# A nanobody against a probable nicotinate-nucleotide adenylyltransferase

A phenylalanine on a helix, with a leucine and an isoleucine close by, was the landmark of this site on a probable nicotinate-nucleotide adenylyltransferase from Lachnospiraceae. All structures and binding effects described here were predicted by computation, and none was measured in a laboratory.

Target sequence: MKKIGILGGTFDPIHFGHLILAQEAKDICNLDEVWFMPAKTPPHKLGKKVSDFSLRKDMINLAIREHKGFYFSDFENTLEGNSYTFNTLEKLQDKYYNDKFYFIMGADSFYEIETWKNPDIILKVVELIVASRDYSNENLTLKNHYEYLKSKYKIRGIHFLDTMDIDISSTRIRELLISGGDIKRYVPEDVCRYIREKRIYA

Starting nanobody: QVQLVESGGGLVRTGGSLRLSCAASGSISKYPYVKWYRQAPGLQREWIATIYKKFPNYYASSVEGRFTGSRENEETVYLYLNNLEPEDTAVYYCEVFDYKTKERYWGQGTQVTVSS

Structure prediction before any mutation:
């Protein structure tokens, strides 16, 4: 039995914020692996806001290759149609029935989990790892929301992290690149080179 | 049980520099990160830096460019405070998280006082 964390997102691009969150989740929750599972790219969008899946896959693989226990997963991308998180996690658990899955999310998503499709399934099927940017000020509010959810749903487990002192976002990285700025402090060197060579955000 | 000791504080003039040290019982090198906080009189603790083992260091905007963290050996993590201003006057604390005990540890702090 493996304990596996699922870190979802667009990863456009992947950055140190993702890697730090994954490593802290792995260490604090004693995970064996963390899977970076990029969101599906919609087939047709007005304007090209999201890089092709293959480019995001390459960037993820470059970023994680020197991190023990980090893996890329295209599982959600292999599912037919639009994928909701509950369906992805349920099918993942069915396929890997001997493993235990933990879904990694931010505090904002945790407060709004009932706006997701079938939050009861998510809460029952996996444990949650909830990261807060300001845990020392939010721990009571997080505990209150947990007690609310616990009174309403069957919850497999919830873990809280204080990992998000750092404000790194893919949107700001893309904006910085457009303005000609340097992203070395936010993105692994191999990913920086790949972005430059492929001219992804230029 | 982890014991942390901050040191290197003192009185300096505006524009001066100090080097703070964070040492742990046993070895500091086993912790994946060391966080630095400061607390000025009457204020809440303010996060100022995170010094990672495997990632770049990150700093609060109030100190970015002036403070630099370093892991120069397995025993001590340093925080170099440059171009100090009176607003930097505070007690400085380092913090680690021990993933085996699942507890946070910090020391008694070291006083930094910046005079005009």

Residues are numbered sequentially along each chain, not by an antibody scheme. At the start, the binder's CDR2 loop covered the target's Phe16, Leu19 and Ile20, while CDR1 and CDR3 met an acidic region containing Glu24, Asp162 and Asp165. Each variant was built on the working design, the best up to that point, and compared with it. All substitutions were in the binder.

## The helical face and its margins

Upon p.Phe55Tyr in CDR2 and p.Phe97Trp in CDR3, the complex was predicted to form less readily. Tyr55 added hydrogen bonds to the target's His67 and Leu19 backbone but lost the packing against Gln23 and His67. Trp97 rested on the target's Ile28, as phenylalanine had. Either larger ring could have been responsible.

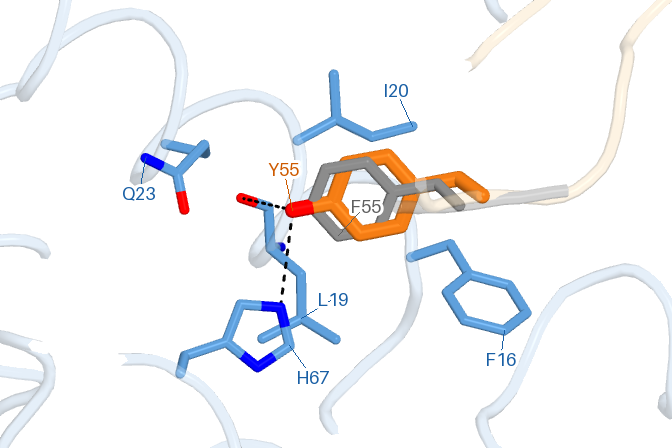
Substitution p.Phe55Tyr beside Phe16, Leu19, Ile20, Gln23 and His67, with the old side chain gray, the new one orange and target residues blue. In every panel, a dashed line is a polar contact in that particular model; the text goes by what most predictions agree on, which may be fewer bonds.

With p.Tyr59Leu in CDR2, the binder ranked alongside the working design in predicted binding. Neither side chain made lasting contact with the target, which probably explained the tolerance. Tyr59 was retained.

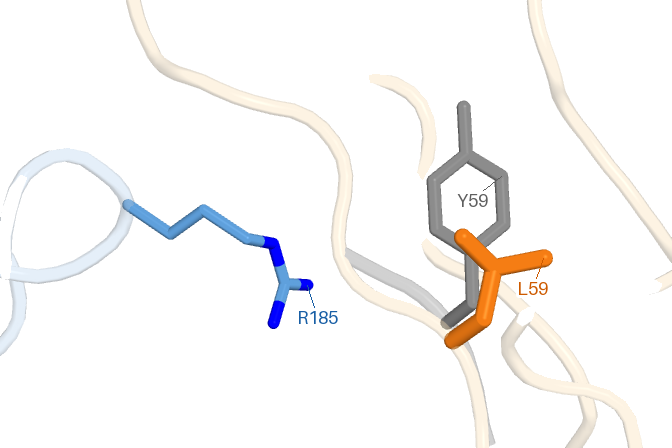
Substitution p.Tyr59Leu, with the target's Arg185.

Given p.Pro32Trp in CDR1 and p.Tyr99Asn in CDR3, the binder was expected to bind far worse. Trp32 reached the target's Gln23, and Asn99 packed against Asp27 and hydrogen-bonded to its backbone, where tyrosine had only grazed it. However, the binder's Lys35 lost its salt bridge to Asp165. Removing a proline may have reshaped CDR1, although the substitutions were not tested separately.

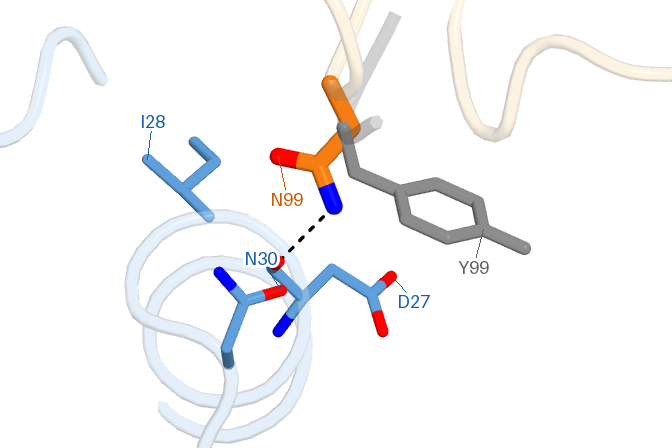
Substitution p.Tyr99Asn near the target's Asp27, Ile28 and Asn30.

## The acidic region and the nonpolar patch

For p.Arg104Tyr in CDR3, the computed verdict was weaker binding. Arginine had formed a salt bridge with the target's Asp162. Tyrosine offered packing and a hydrogen bond to that residue's backbone, which apparently did not make up for the missing positive charge.

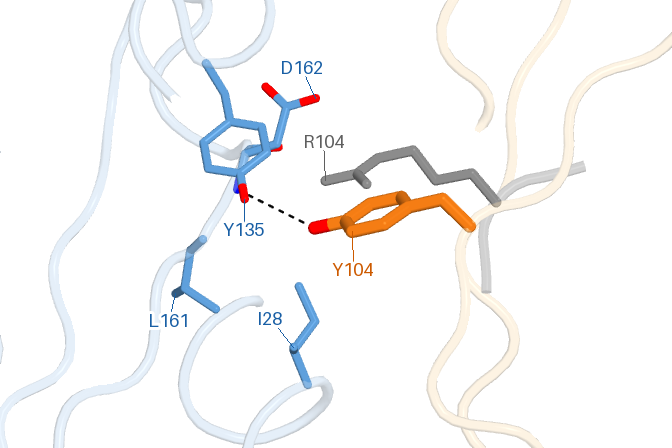
Substitution p.Arg104Tyr among the target's Ile28, Tyr135, Leu161 and Asp162.

The variant carrying p.Tyr58Phe in CDR2 and p.Lys102Arg in CDR3 appeared, as modelled, to be a stronger binder. Without its hydroxyl, residue 58 gave up a hydrogen bond to the target's Arg185 backbone, but it extended its packing from Ile166 and Ile168 to Phe16 and Ile20. A plain aromatic ring plausibly suited these nonpolar neighbours. Arg102 lost lysine's hydrogen bond to the Ile28 backbone and made only glancing contacts. Both substitutions entered the working design, with the credit undivided.

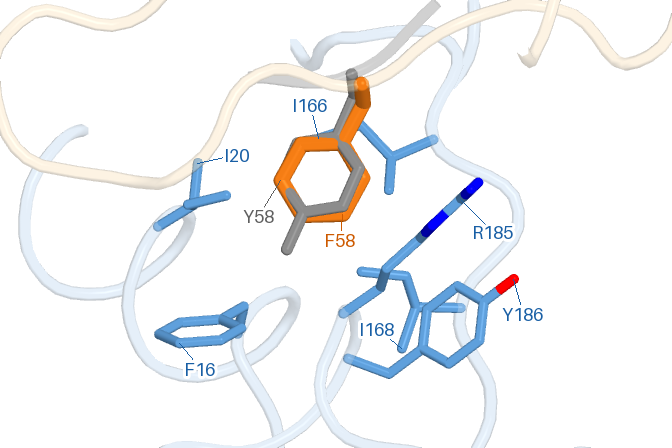
Substitution p.Tyr58Phe among the target's Phe16, Ile20, Ile166, Ile168, Arg185 and Tyr186.

## The CDR3 contact surface

As for p.Phe97Met, predicted binding improved. Phenylalanine had by then only brushed the target's Ile28, and methionine lay just as lightly against Asp162 and Thr163. The gains appeared elsewhere: the binder's Tyr99 now packed against and hydrogen-bonded to Glu24, and Lys35 packed against Asp165. A flexible side chain may have let these neighbours settle. Met97 was carried forward.

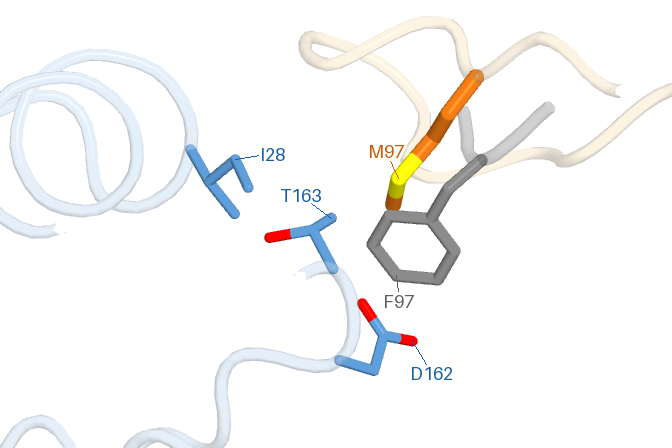
Substitution p.Phe97Met near the target's Ile28, Asp162 and Thr163.

After p.Met97Gln and p.Arg104Lys, the modelled complex formed less readily. Gln97 had no lasting target contact. Lys104 kept the salt bridge to Asp162 but lacked the packing and backbone hydrogen bond that arginine had acquired there. The binder's Lys35 and Arg102 also lost hydrogen bonds to the target backbone, suggesting a general loosening.

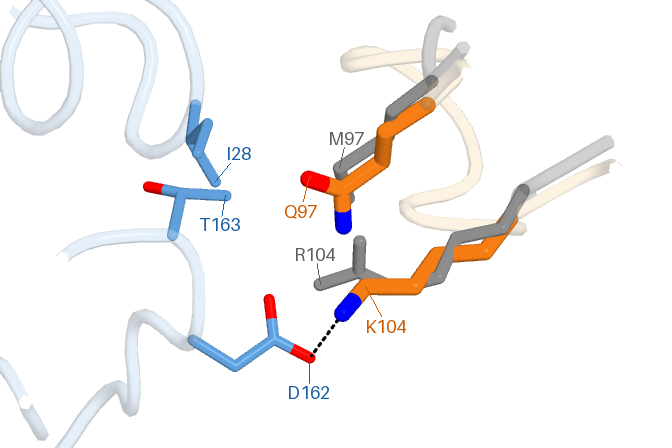
Substitutions p.Arg104Lys and p.Met97Gln, with the target's Ile28, Asp162 and Thr163.

With p.Met97Leu, p.Lys100Arg and p.Arg102Lys, the binder ranked below the working design in predicted binding. Leu97 packed against the target's Ile28, while residue 100 stayed out of contact. In the working design, Arg102 had come to pair with Asp162 and hydrogen-bond to the Phe160 backbone; lysine kept only the packing against Ile28. These losses, and that of the bond from the binder's Tyr99 to Glu24, may have outweighed the new packing.

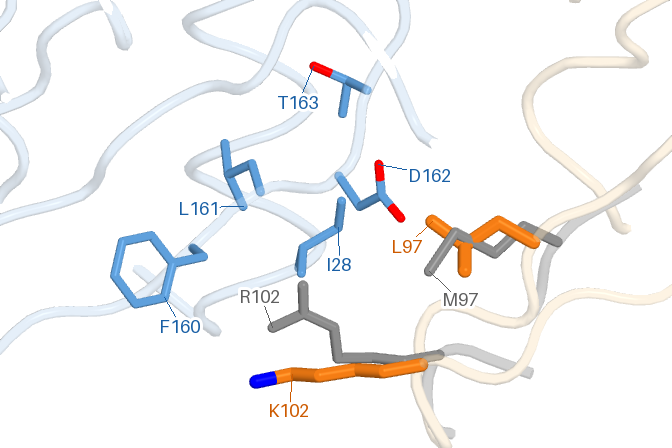
Substitutions p.Arg102Lys and p.Met97Leu near the target's Ile28, Phe160, Leu161, Asp162 and Thr163.

Given p.Met97Phe, p.Tyr99Phe and p.Arg104Lys, the binder was expected to bind much more weakly. Phe97 returned to the target's Ile28, Phe99 held Asp27 and Ile28 but left Glu24, and Lys104 lacked arginine's hydrogen bond to the Asp162 backbone. Reversing the earlier methionine gain probably contributed, but the individual effects could not be separated.

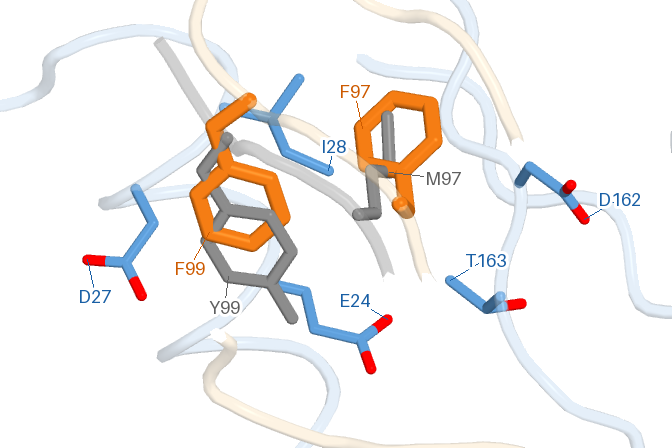
Substitutions p.Tyr99Phe and p.Met97Phe, with the target's Glu24, Asp27, Ile28, Asp162 and Thr163.

## The surface around Phe16

For p.Tyr33Met in CDR1 together with p.Phe58Glu, the computed verdict was far weaker binding. No reliable binding arrangement emerged, so new contacts could not be read. Tyr33 had rested on the target's Thr163, and Phe58 on Phe16, Ile166 and Ile168. Burying a carboxylate among those nonpolar side chains would probably have been costly.

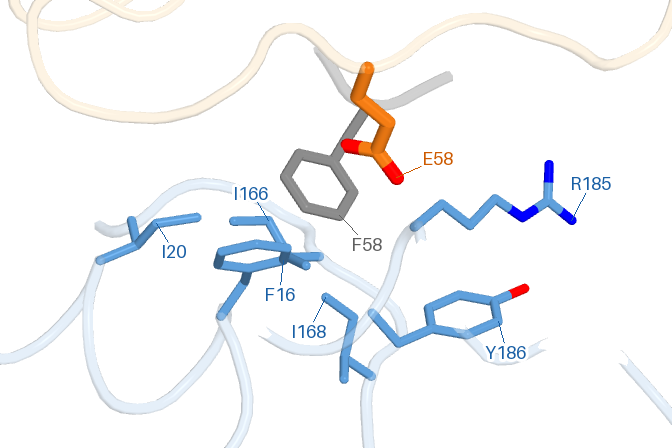
Substitution p.Phe58Glu, with the target's Phe16, Ile20, Ile166, Ile168, Arg185 and Tyr186.

The p.Pro56Ile variant appeared, as modelled, to be a far weaker binder. It could not be placed confidently on the target. Proline had packed against the target's Phe16, and since isoleucine is also nonpolar, the loss suggested that proline's ring shape or its restraint on the CDR2 backbone mattered.

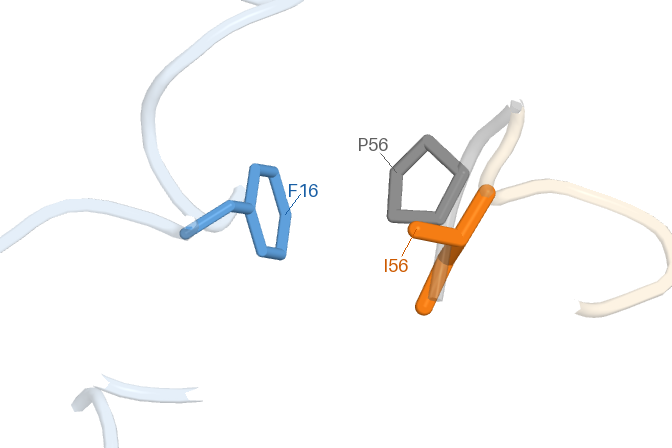
Substitution p.Pro56Ile beside the target's Phe16, with the variant laid onto the earlier design's pose.

As for p.Phe55His, p.Phe58Gln and p.Tyr59Trp, predicted binding suffered greatly. Again the arrangement on the target was uncertain. More polar side chains had replaced both the ring against the target's Leu19 and Ile20 and the ring against Phe16, Ile166 and Ile168. That seemed a likelier cause than the change at 59, which had been out of contact.

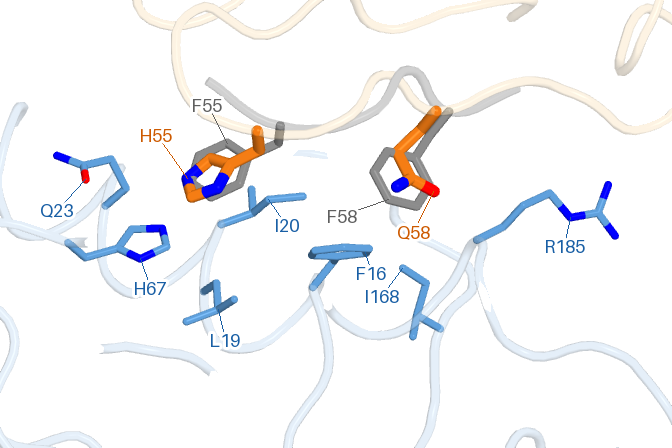
Substitutions p.Phe55His and p.Phe58Gln, with the target's Phe16, Leu19, Ile20, Gln23, His67, Ile168 and Arg185.

Upon p.Phe58Trp and p.Arg102Ile, the complex was predicted to form far less readily. Trp58 kept the target's Ile166 and Ile168 and reached Tyr186, but left Phe16. Ile102 merely grazed Ile28, without arginine's bonds to Asp162 and the Phe160 backbone. An oversized ring, the lost charge or both could have been responsible.

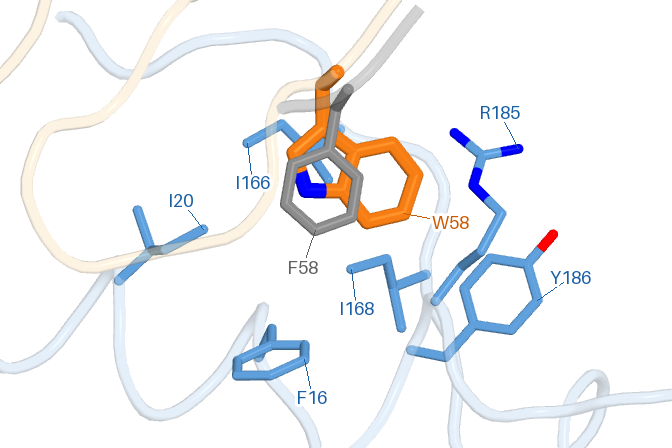
Substitution p.Phe58Trp among the target's Phe16, Ile20, Ile166, Ile168, Arg185 and Tyr186.

## The Glu24 and His67 contacts

With p.Tyr33Arg, p.Phe55Tyr and p.Tyr99Phe, the binder ranked above the working design in predicted binding. Arg33 traded packing against the target's Thr163 for a salt bridge with Glu24 and a hydrogen bond to the Asp162 backbone. Phe99 lost its hydrogen bond to Glu24 but kept its packing. Tyr55 added contact with Phe16 and a hydrogen bond to His67, this time without leaving Gln23. All three were carried forward. Since Tyr55 and Phe99 had each appeared in weaker variants, Arg33 was a plausible but unproven source of the gain.

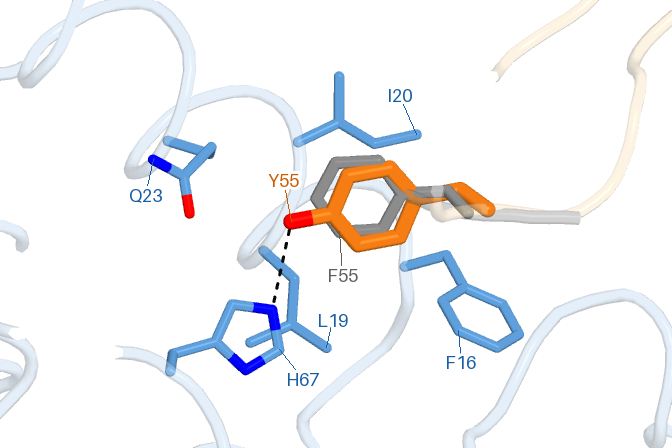
Substitution p.Phe55Tyr against the target's Phe16, Leu19, Ile20, Gln23 and His67.

Given p.Arg33Asn, p.Tyr55Phe and p.Arg104Pro, the binder was expected to bind far worse. Asn33 only brushed the target's Glu24, Phe55 lost Phe16 and the hydrogen bond to His67, and Pro104 fell out of contact. The salt bridges from both arginines disappeared, as did that from the binder's Lys35 to Asp165, probably leaving the acidic region poorly matched.

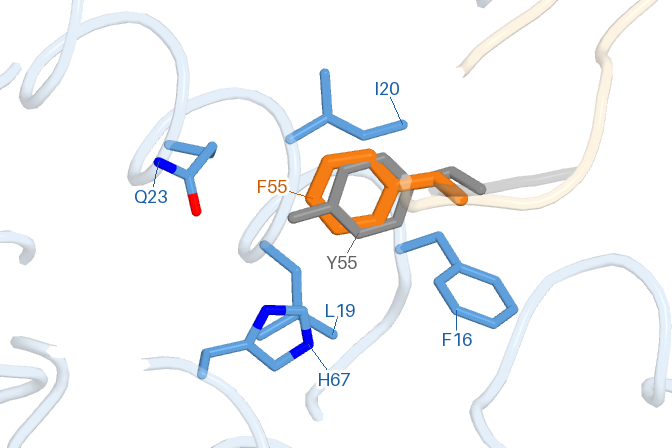
Substitution p.Tyr55Phe beside the target's Phe16, Leu19, Ile20, Gln23 and His67.

## The whole interface

The best design carried p.Tyr33Arg, p.Phe55Tyr, p.Tyr58Phe, p.Phe97Met, p.Tyr99Phe and p.Lys102Arg. It was predicted to bind far better than the starting nanobody, with a confidently modelled interface.

Final sequence: QVQLVESGGGLVRTGGSLRLSCAASGSISKYPRVKWYRQAPGLQREWIATIYKKYPNFYASSVEGRFTGSRENEETVYLYLNNLEPEDTAVYYCEVMDFKTRERYWGQGTQVTVSS

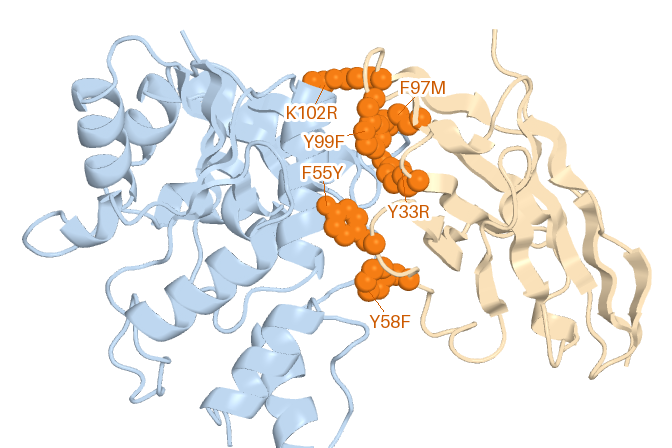
The final complex, with the target pale blue, the binder pale orange and side chains that differ from the start as orange spheres.

Around the target's Phe16, Ile20, Ile166 and Ile168, the predictions favored a ring-rich CDR2: phenylalanine at binder position 58, proline at 56, and tyrosine or phenylalanine at 55, depending on context. Against the target's Glu24, Asp162 and Asp165, they favored positive charge, supplied by the binder's Arg33, Lys35 and Arg104. In CDR3 they also favored methionine at 97, an aromatic ring at 99 and arginine at 102, though only the methionine was tested alone.

The predictions argued against replacing Pro56 or removing the charge at 104. From combined substitutions only, they also discouraged glutamate, glutamine or tryptophan at 58, and lysine in place of the CDR3 arginines.